Substitutions in an antibody Fv against a Truepera radiovictrix monooxygenase

The target is the antibiotic biosynthesis monooxygenase from Truepera radiovictrix.

Target sequence: MILFYECAGPEARGRLEALQTRLAEGEGYVAGTLLQSADQPELYLLTSTWRANGAPQAAPEGVKVWRFRPVAPEGGA

Starting Fv, numbered sequentially along each chain: VH: EVKLLESGPGLVQPSQTLSLTCTVSGFSLSTAFISWVRQPPGKGLEWIAAITKRGYTEYNSALKSRLSINRDTSKSQVFLKMNSLQTEDTAIYFCTRLDTKEKRTYWGPGTMVTVSS VL: DIQMTQSPPSLSASLGDKVTITCQASQDVSAFVAWYQQKPGKAPRQLIRYASKLLLGTPSRFSGSGSGRDFSFSISNVASEDIASYYCLQPLDKDTFGAGTKLEIK

Here is the predicted structure of the unmutated complex.
Amino acid sequence: MILFYECAGPEARGRLEALQTRLAEGEGYVAGTLLQSADQPELYLLTSTWRANGAPQAAPEGVKVWRFRPVAPEGGA
Amino acid sequence: EVKLLESGPGLVQPSQTLSLTCTVSGFSLSTAFISWVRQPPGKGLEWIAAITKRGYTEYNSALKSRLSINRDTSKSQVFLKMNSLQTEDTAIYFCTRLDTKEKRTYWGPGTMVTVSS
Amino acid sequence: DIQMTQSPPSLSASLGDKVTITCQASQDVSAFVAWYQQKPGKAPRQLIRYASKLLLGTPSRFSGSGSGRDFSFSISNVASEDIASYYCLQPLDKDTFGAGTKLEIK
């Protein structure tokens, strides 16, 4: 499971840096990367990879969360 | 060995500014998430401020206008300042470190601050 | 800010009892709840992280559960060394402690 946390504005980078540290306490947390939009400099995206059953549903106030699964290869088992 | 040690003035007067220092060892502040938590005598724990690995600061909303948190990574020190002290600010002040590798929080022993005229 | 409503404010138990403390978050915090023990005159000690995960050195008679907004912490076979105050904490968005529960042994 891959979660994306999105935040915009002058404090967005710092808010997502704090969140990245806190998410690392989560059971099933694997890794994460903080990204800045190339087109919108105050827009940030924190990626996080989670093992099964570990992915959180909640996000801090003012932070949007999106949940994604990797697309399985066609015809694979 | 990870250690955190708070130091401060002990007794201060109302309206003065509190200055606290958390001196750390056994880890680098550049990799650390440090918080301050206080506890008035006989009362519960209250989180008041934090500074992230890259220096981003967070504050308890009720106290934000009176607080500042800074650090000197070369001296392994985190500083908390609180302006306009009142007697209600009398508490034990703890610093803490969130260790994301060990998935646990380390606490200092705390330092008592008494605000009295 | 997220509020953590902890109950009861105090408990009186006999040795060997099972006791349960609850915390309710004002909004969904997933499983981001920790439980702390504080003995008189000491700094708090973290017992549980992520709602149910015991830290190394936490006795197995302590347990935690919950997700979303509702969380429970239990002590089975209460012993005299369990005399302490207990606090829940949400660390997801600007740490917030519950008001605490004082456990006494009758």

Every structure and outcome here is a model's prediction, and none was measured at the bench.

The first mutant, heavy F33W, scores about level with the starting Fv. In CDR-H1, phenylalanine lies against A18 and T21 of a target helix. The larger tryptophan also reaches target R22, but heavy T52 and T100 lose their packing, which may cancel the benefit. The starting Fv remains the parent sequence, the best design so far and the one each mutant is built on.

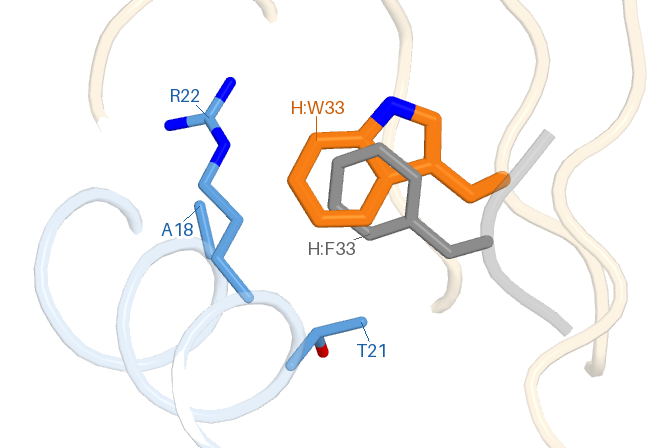
Heavy F33W beside target A18, T21 and R22, with the old side chain gray, the new one orange and target residues blue. Each close-up shows one of several predicted models, with close polar atoms joined by dashes; the text goes by what most predictions agree on, which may be fewer bonds.

Heavy K53P leaves predicted binding essentially unchanged. Lysine and proline both merely graze target T21 from CDR-H2, so there seems to be little to gain or lose. The lysine stays.

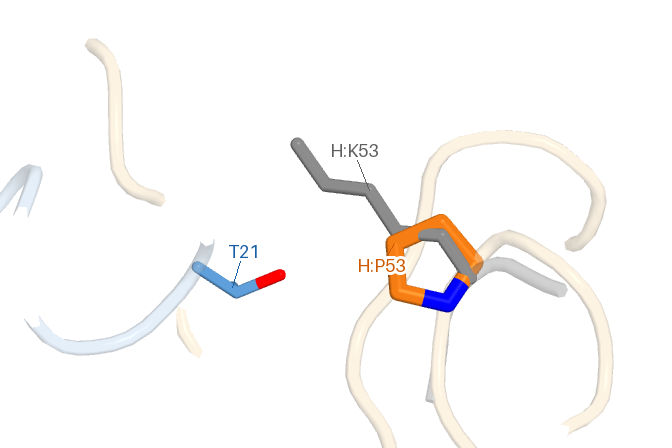
Heavy K53P near target T21.

Combining heavy R54H, heavy T100H and light D28W gives a predicted loss. In CDR-H2, heavy H54 still touches target E17 but lacks arginine's salt bridge, while heavy H100 in CDR-H3 keeps target A24 and lets go of T21. Light W28 in CDR-L1 spreads from target A58 onto Q57, as light S30 loses its hydrogen bonds to their backbone. The lost polar contacts may outweigh the added packing.

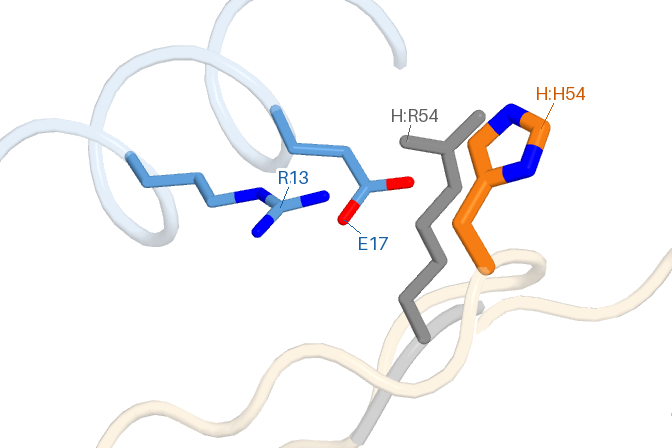
Heavy R54H with target R13 and E17.

With heavy Y56R, light V29F and light K94L, predicted affinity is much lower. Heavy R56 forms a salt bridge with target E11 but also sits near the positive target R15, where it may be repelled. Light F29 finds no stable contact, light L94 makes a backbone hydrogen bond to target R22, and light S30 again loses its hydrogen bonds. No single substitution can be assigned the blame.

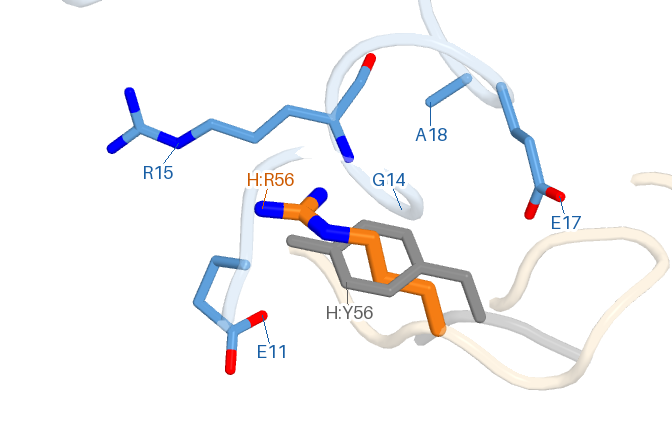
Heavy Y56R among target E11, G14, R15, E17 and A18.

The mutant carrying heavy F33G, light Y50H and light L92H scores far below the parent sequence. The original side chains rest on separate patches: heavy F33 on target A18 and T21, light Y50 on target G26 and E27, and light L92 on target A58. The model cannot place this mutant reliably, so its contacts are unknown. Removing so much nonpolar surface is a plausible cause.

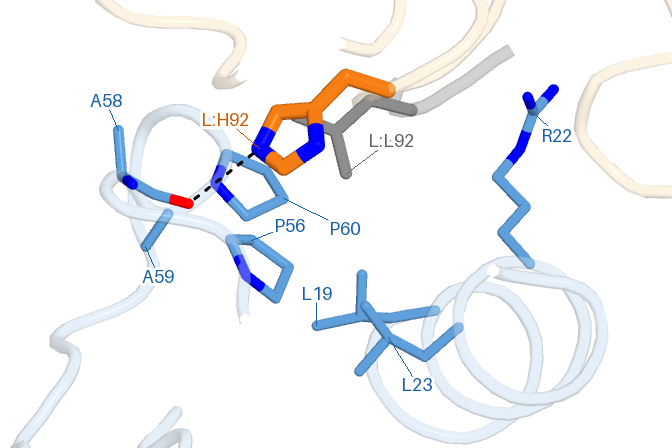
Light L92H, shown with target L19, R22, L23, A58 and P60.

Light F32Y makes predicted binding stronger. In CDR-L1, phenylalanine sits against target L23, G26 and P56, where the helix gives way to loops. Tyrosine covers target L23, E25 and G26 and adds a hydrogen bond to the L23 backbone. Helix ends often have unpaired backbone carbonyls, which probably explains why a ring bearing a hydroxyl suits this spot. The gain comes even though light S30 loses its hydrogen bonds, and this mutant becomes the parent sequence.

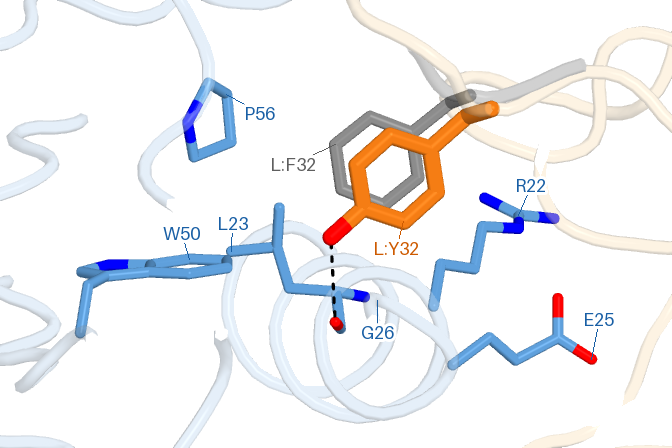
Light F32Y with target L23, E25, G26 and P56.

Heavy L98K, light P91E and light D95Y together make no clear difference to predicted affinity. Heavy K98 in CDR-H3 adds a salt bridge to target E25, but light E91 in CDR-L3 puts a negative charge beside that same glutamate. Light Y95 exchanges a salt bridge with target R22 for packing against it. These effects may offset one another, and the substitutions are not kept.

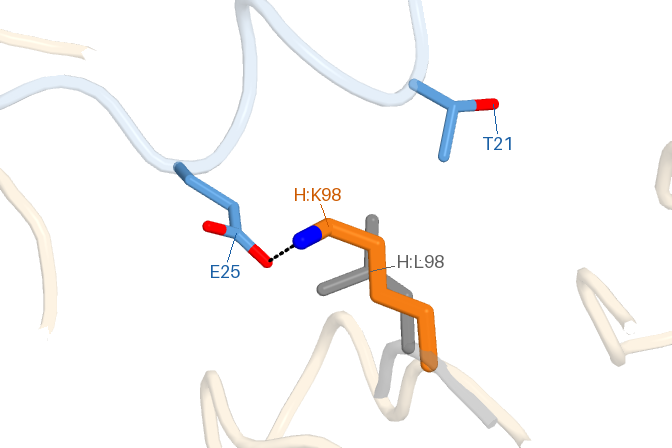
Heavy L98K beside target T21 and E25.

Heavy R54Y scores on a par with the parent sequence. Here the arginine leans on target E17 without a salt bridge and lies near the positive target R13. Tyrosine preserves the packing, and removing the charge brings no evident benefit, so arginine remains.

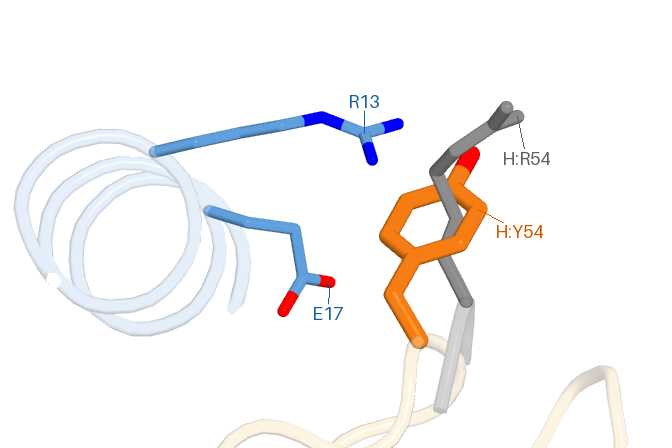
Heavy R54Y with target R13 and E17.

The light D95I mutant is less likely to bind, by the model. The CDR-L3 aspartate pairs with target R22, whereas isoleucine makes no lasting contact. The cost probably comes from losing the salt bridge with nothing in return; the earlier tyrosine at least touched that arginine and came with other changes.

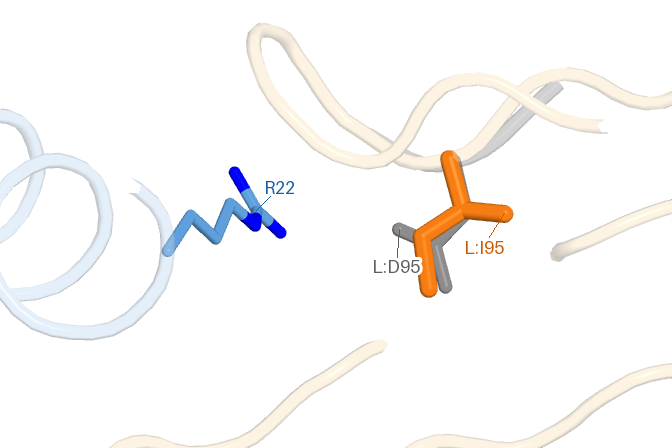
Light D95I near target R22.

Light L92D brings a large predicted loss. This CDR-L3 leucine nestles against target L23. Aspartate gives up that contact, touching target P60 and making a backbone hydrogen bond to target R22 instead. A charge among largely nonpolar neighbours must shed water, likely at a price that the new contacts cannot repay.

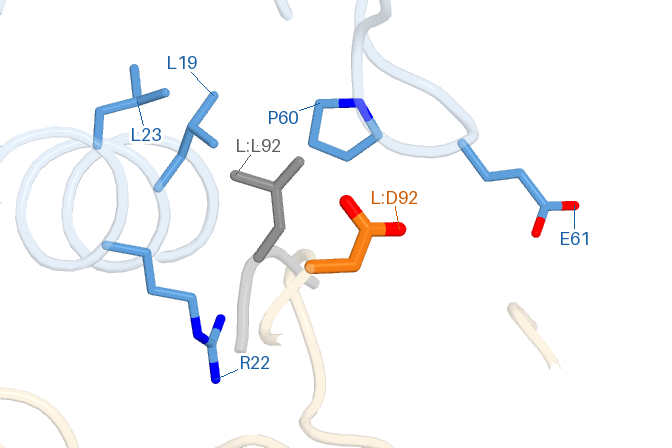
Light L92D among target L19, R22, L23, P60 and E61.

Predicted binding is much weaker with light Y32H. Histidine still meets target L23, but the backbone hydrogen bond and the contacts with target E25 and G26 disappear. The smaller ring apparently cannot span the end of the helix as tyrosine does.

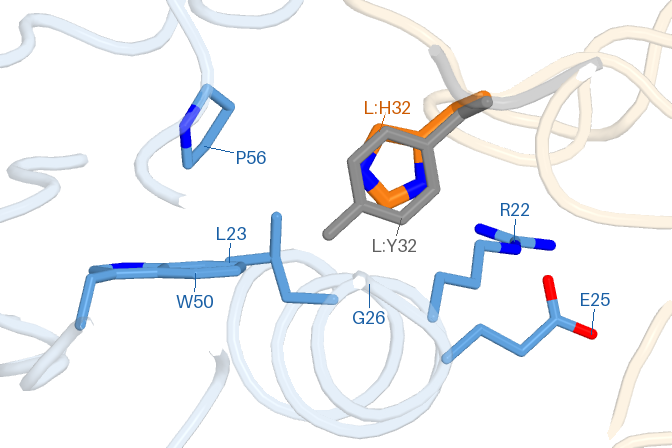
Light Y32H with target L23, E25, G26 and P56.

Heavy F33W, heavy T52I and light P91K together score above the parent sequence. Heavy W33 extends its packing from target A18 and T21 to R22. Heavy I52 gives up threonine's hydrogen bond to target E17 and only brushes A18. Light K91 trades proline's backbone hydrogen bond to target R22 for a salt bridge with target E25. That charge pair is an appealing explanation, since tryptophan alone was neutral earlier, but its effect is not isolated. All three substitutions enter the parent sequence.

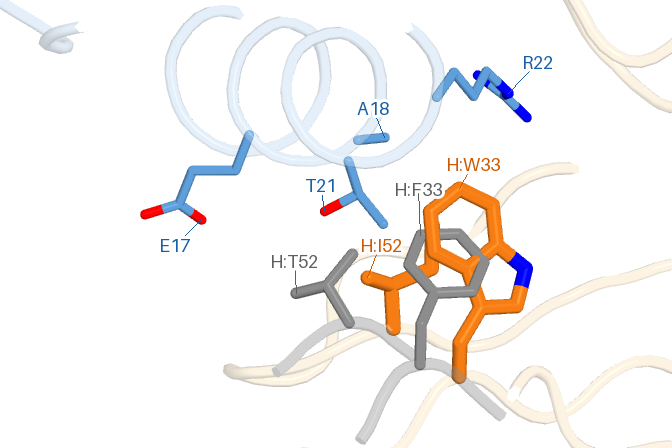
Heavy F33W and T52I beside target E17, A18, T21 and R22.

For heavy E58D with light Y32L and K91H, predicted affinity is lower. The shorter heavy D58 in CDR-H2 no longer forms a salt bridge with target R22. Light L32 touches target R22 in place of tyrosine's contacts at the helix end, and light H91 offers target E25 a hydrogen bond where lysine offered a charge pair. Any of these could contribute.

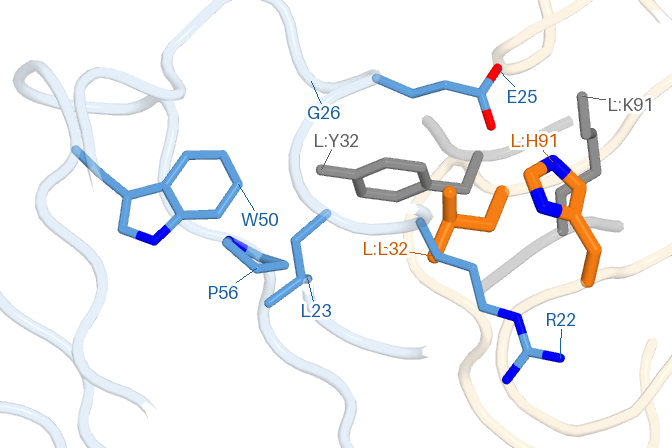
Light Y32L and K91H with target R22, L23, E25 and G26.

Heavy W33E scores below the parent sequence. Glutamate gains a salt bridge with target R22 but forfeits the ring's broad contact with target A18, T21 and R22. Heavy E58 already pairs with that arginine, so covering the helix appears more valuable than supplying another acid.

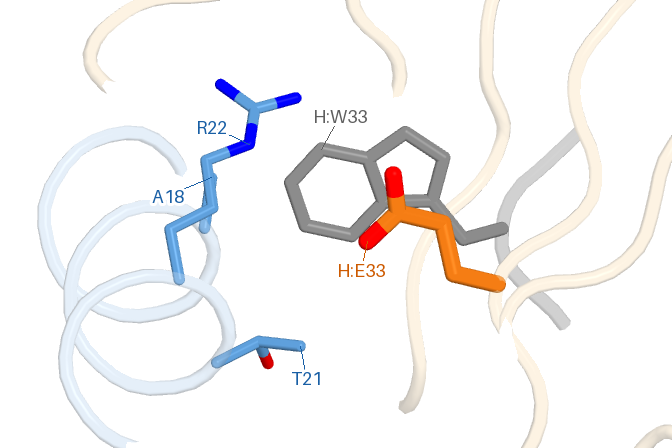
Heavy W33E beside target A18, T21 and R22.

Heavy E58Y, light Y50F and light D93L weaken predicted binding. Heavy Y58 hydrogen bonds to the backbone of target G14 and R15, abandoning the salt bridge with R22. Light F50 in CDR-L2 still covers target G26 and E27, and light L93 still meets target P60. The missing salt bridge is a reasonable suspect, though heavy Y56 also shifts its packing and the substitutions were not tried separately.

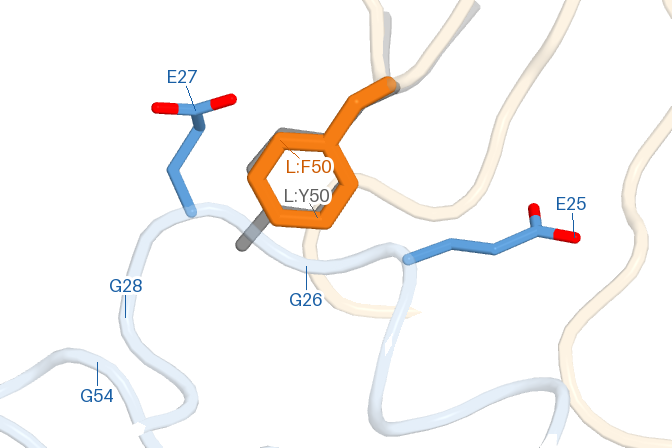
Light Y50F near target E25, G26, E27 and G28.

A mutant with light Y32L, L92Q and D93P is far less likely to bind, by the model. Light L32 again lacks tyrosine's hydrogen bond and its packing around target L23. Light Q92 replaces a leucine that sat loosely in a mostly nonpolar patch, and both it and light P93 touch target P60. The heavy E58 salt bridge to target R22 also disappears, suggesting that the disturbance spreads across the interface.

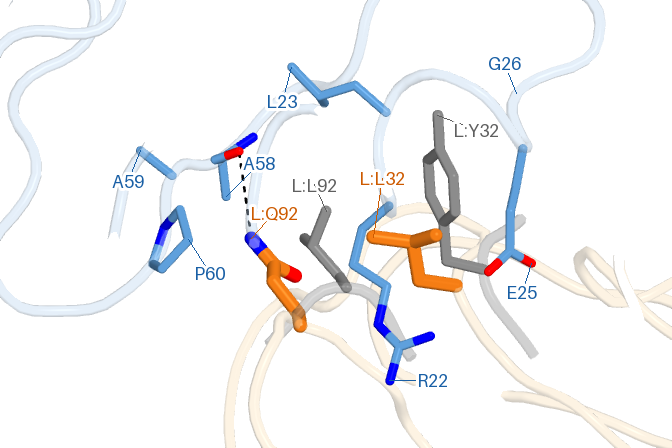
Light Y32L and L92Q among target R22, L23, E25, G26 and P60.

Light S30D yields neither a predicted gain nor a loss. Serine touches target P56, and aspartate adds packing and backbone hydrogen bonds at target Q57 and A58. The extra contacts do not account for the flat result, a reminder that a busier interface need not score higher. Serine is retained.

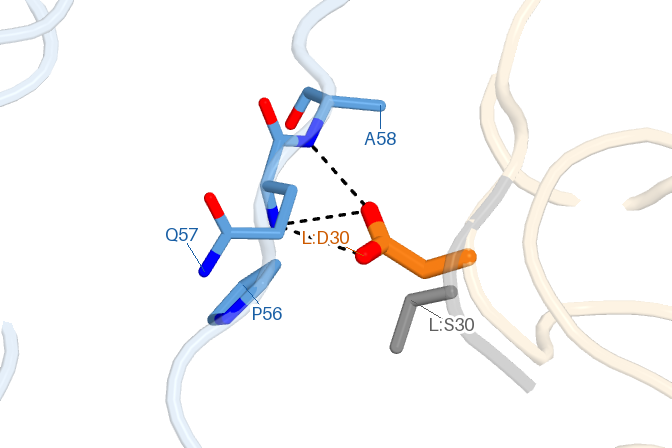
Light S30D along target P56, Q57 and A58.

Heavy T100S, heavy K103I and light Y32L produce a large predicted loss. The CDR-H3 contacts hardly change: heavy S100 still skims target T21, and heavy I103 still lies against target E25. Light L32, however, loses the hydrogen bond and only grazes target R22 and L23. That is the likeliest cause, consistent with the other replacements of this tyrosine.

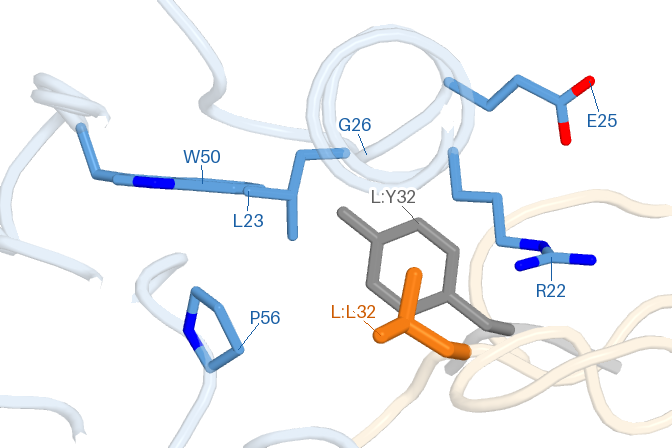
Light Y32L with target R22, L23, E25 and G26.

The best design overall carries light F32Y, heavy F33W, heavy T52I and light P91K. It scores far above the starting Fv, and its interface is predicted with confidence.

Final sequence: VH: EVKLLESGPGLVQPSQTLSLTCTVSGFSLSTAWISWVRQPPGKGLEWIAAIIKRGYTEYNSALKSRLSINRDTSKSQVFLKMNSLQTEDTAIYFCTRLDTKEKRTYWGPGTMVTVSS VL: DIQMTQSPPSLSASLGDKVTITCQASQDVSAYVAWYQQKPGKAPRQLIRYASKLLLGTPSRFSGSGSGRDFSFSISNVASEDIASYYCLQKLDKDTFGAGTKLEIK

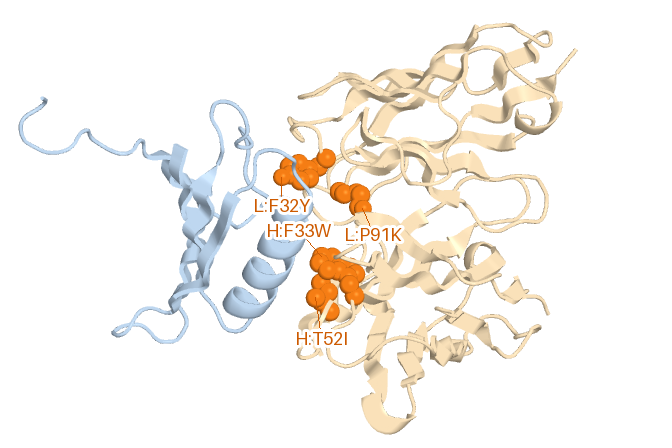
The final complex, with the target pale blue, the binder pale orange and side chains that differ from the start as orange spheres.

Against this target, the predictions favor aromatic rings on the helix, flanked by complementary charges. The clearest preference is tyrosine at light 32, covering target L23, E25 and G26 while hydrogen bonding to the backbone. Heavy 33 does well with phenylalanine or tryptophan over target A18 and T21, and light 92 with a nonpolar leucine near target L23. Target R22 appears to suit acidic partners, heavy E58 in the final design and light D95 in earlier ones. Light K91 pairs with target E25, although support for it and for heavy E58 comes only from combined substitutions. Light R49, never varied, pairs with target E27.

The predictions disfavor smaller side chains at light 32, an acid at light 92 or heavy 33, and removing a salt bridge to target R22 without compensation. The single substitutions tried at heavy 53, heavy 54 and light 30 make little difference, suggesting more freedom at those positions.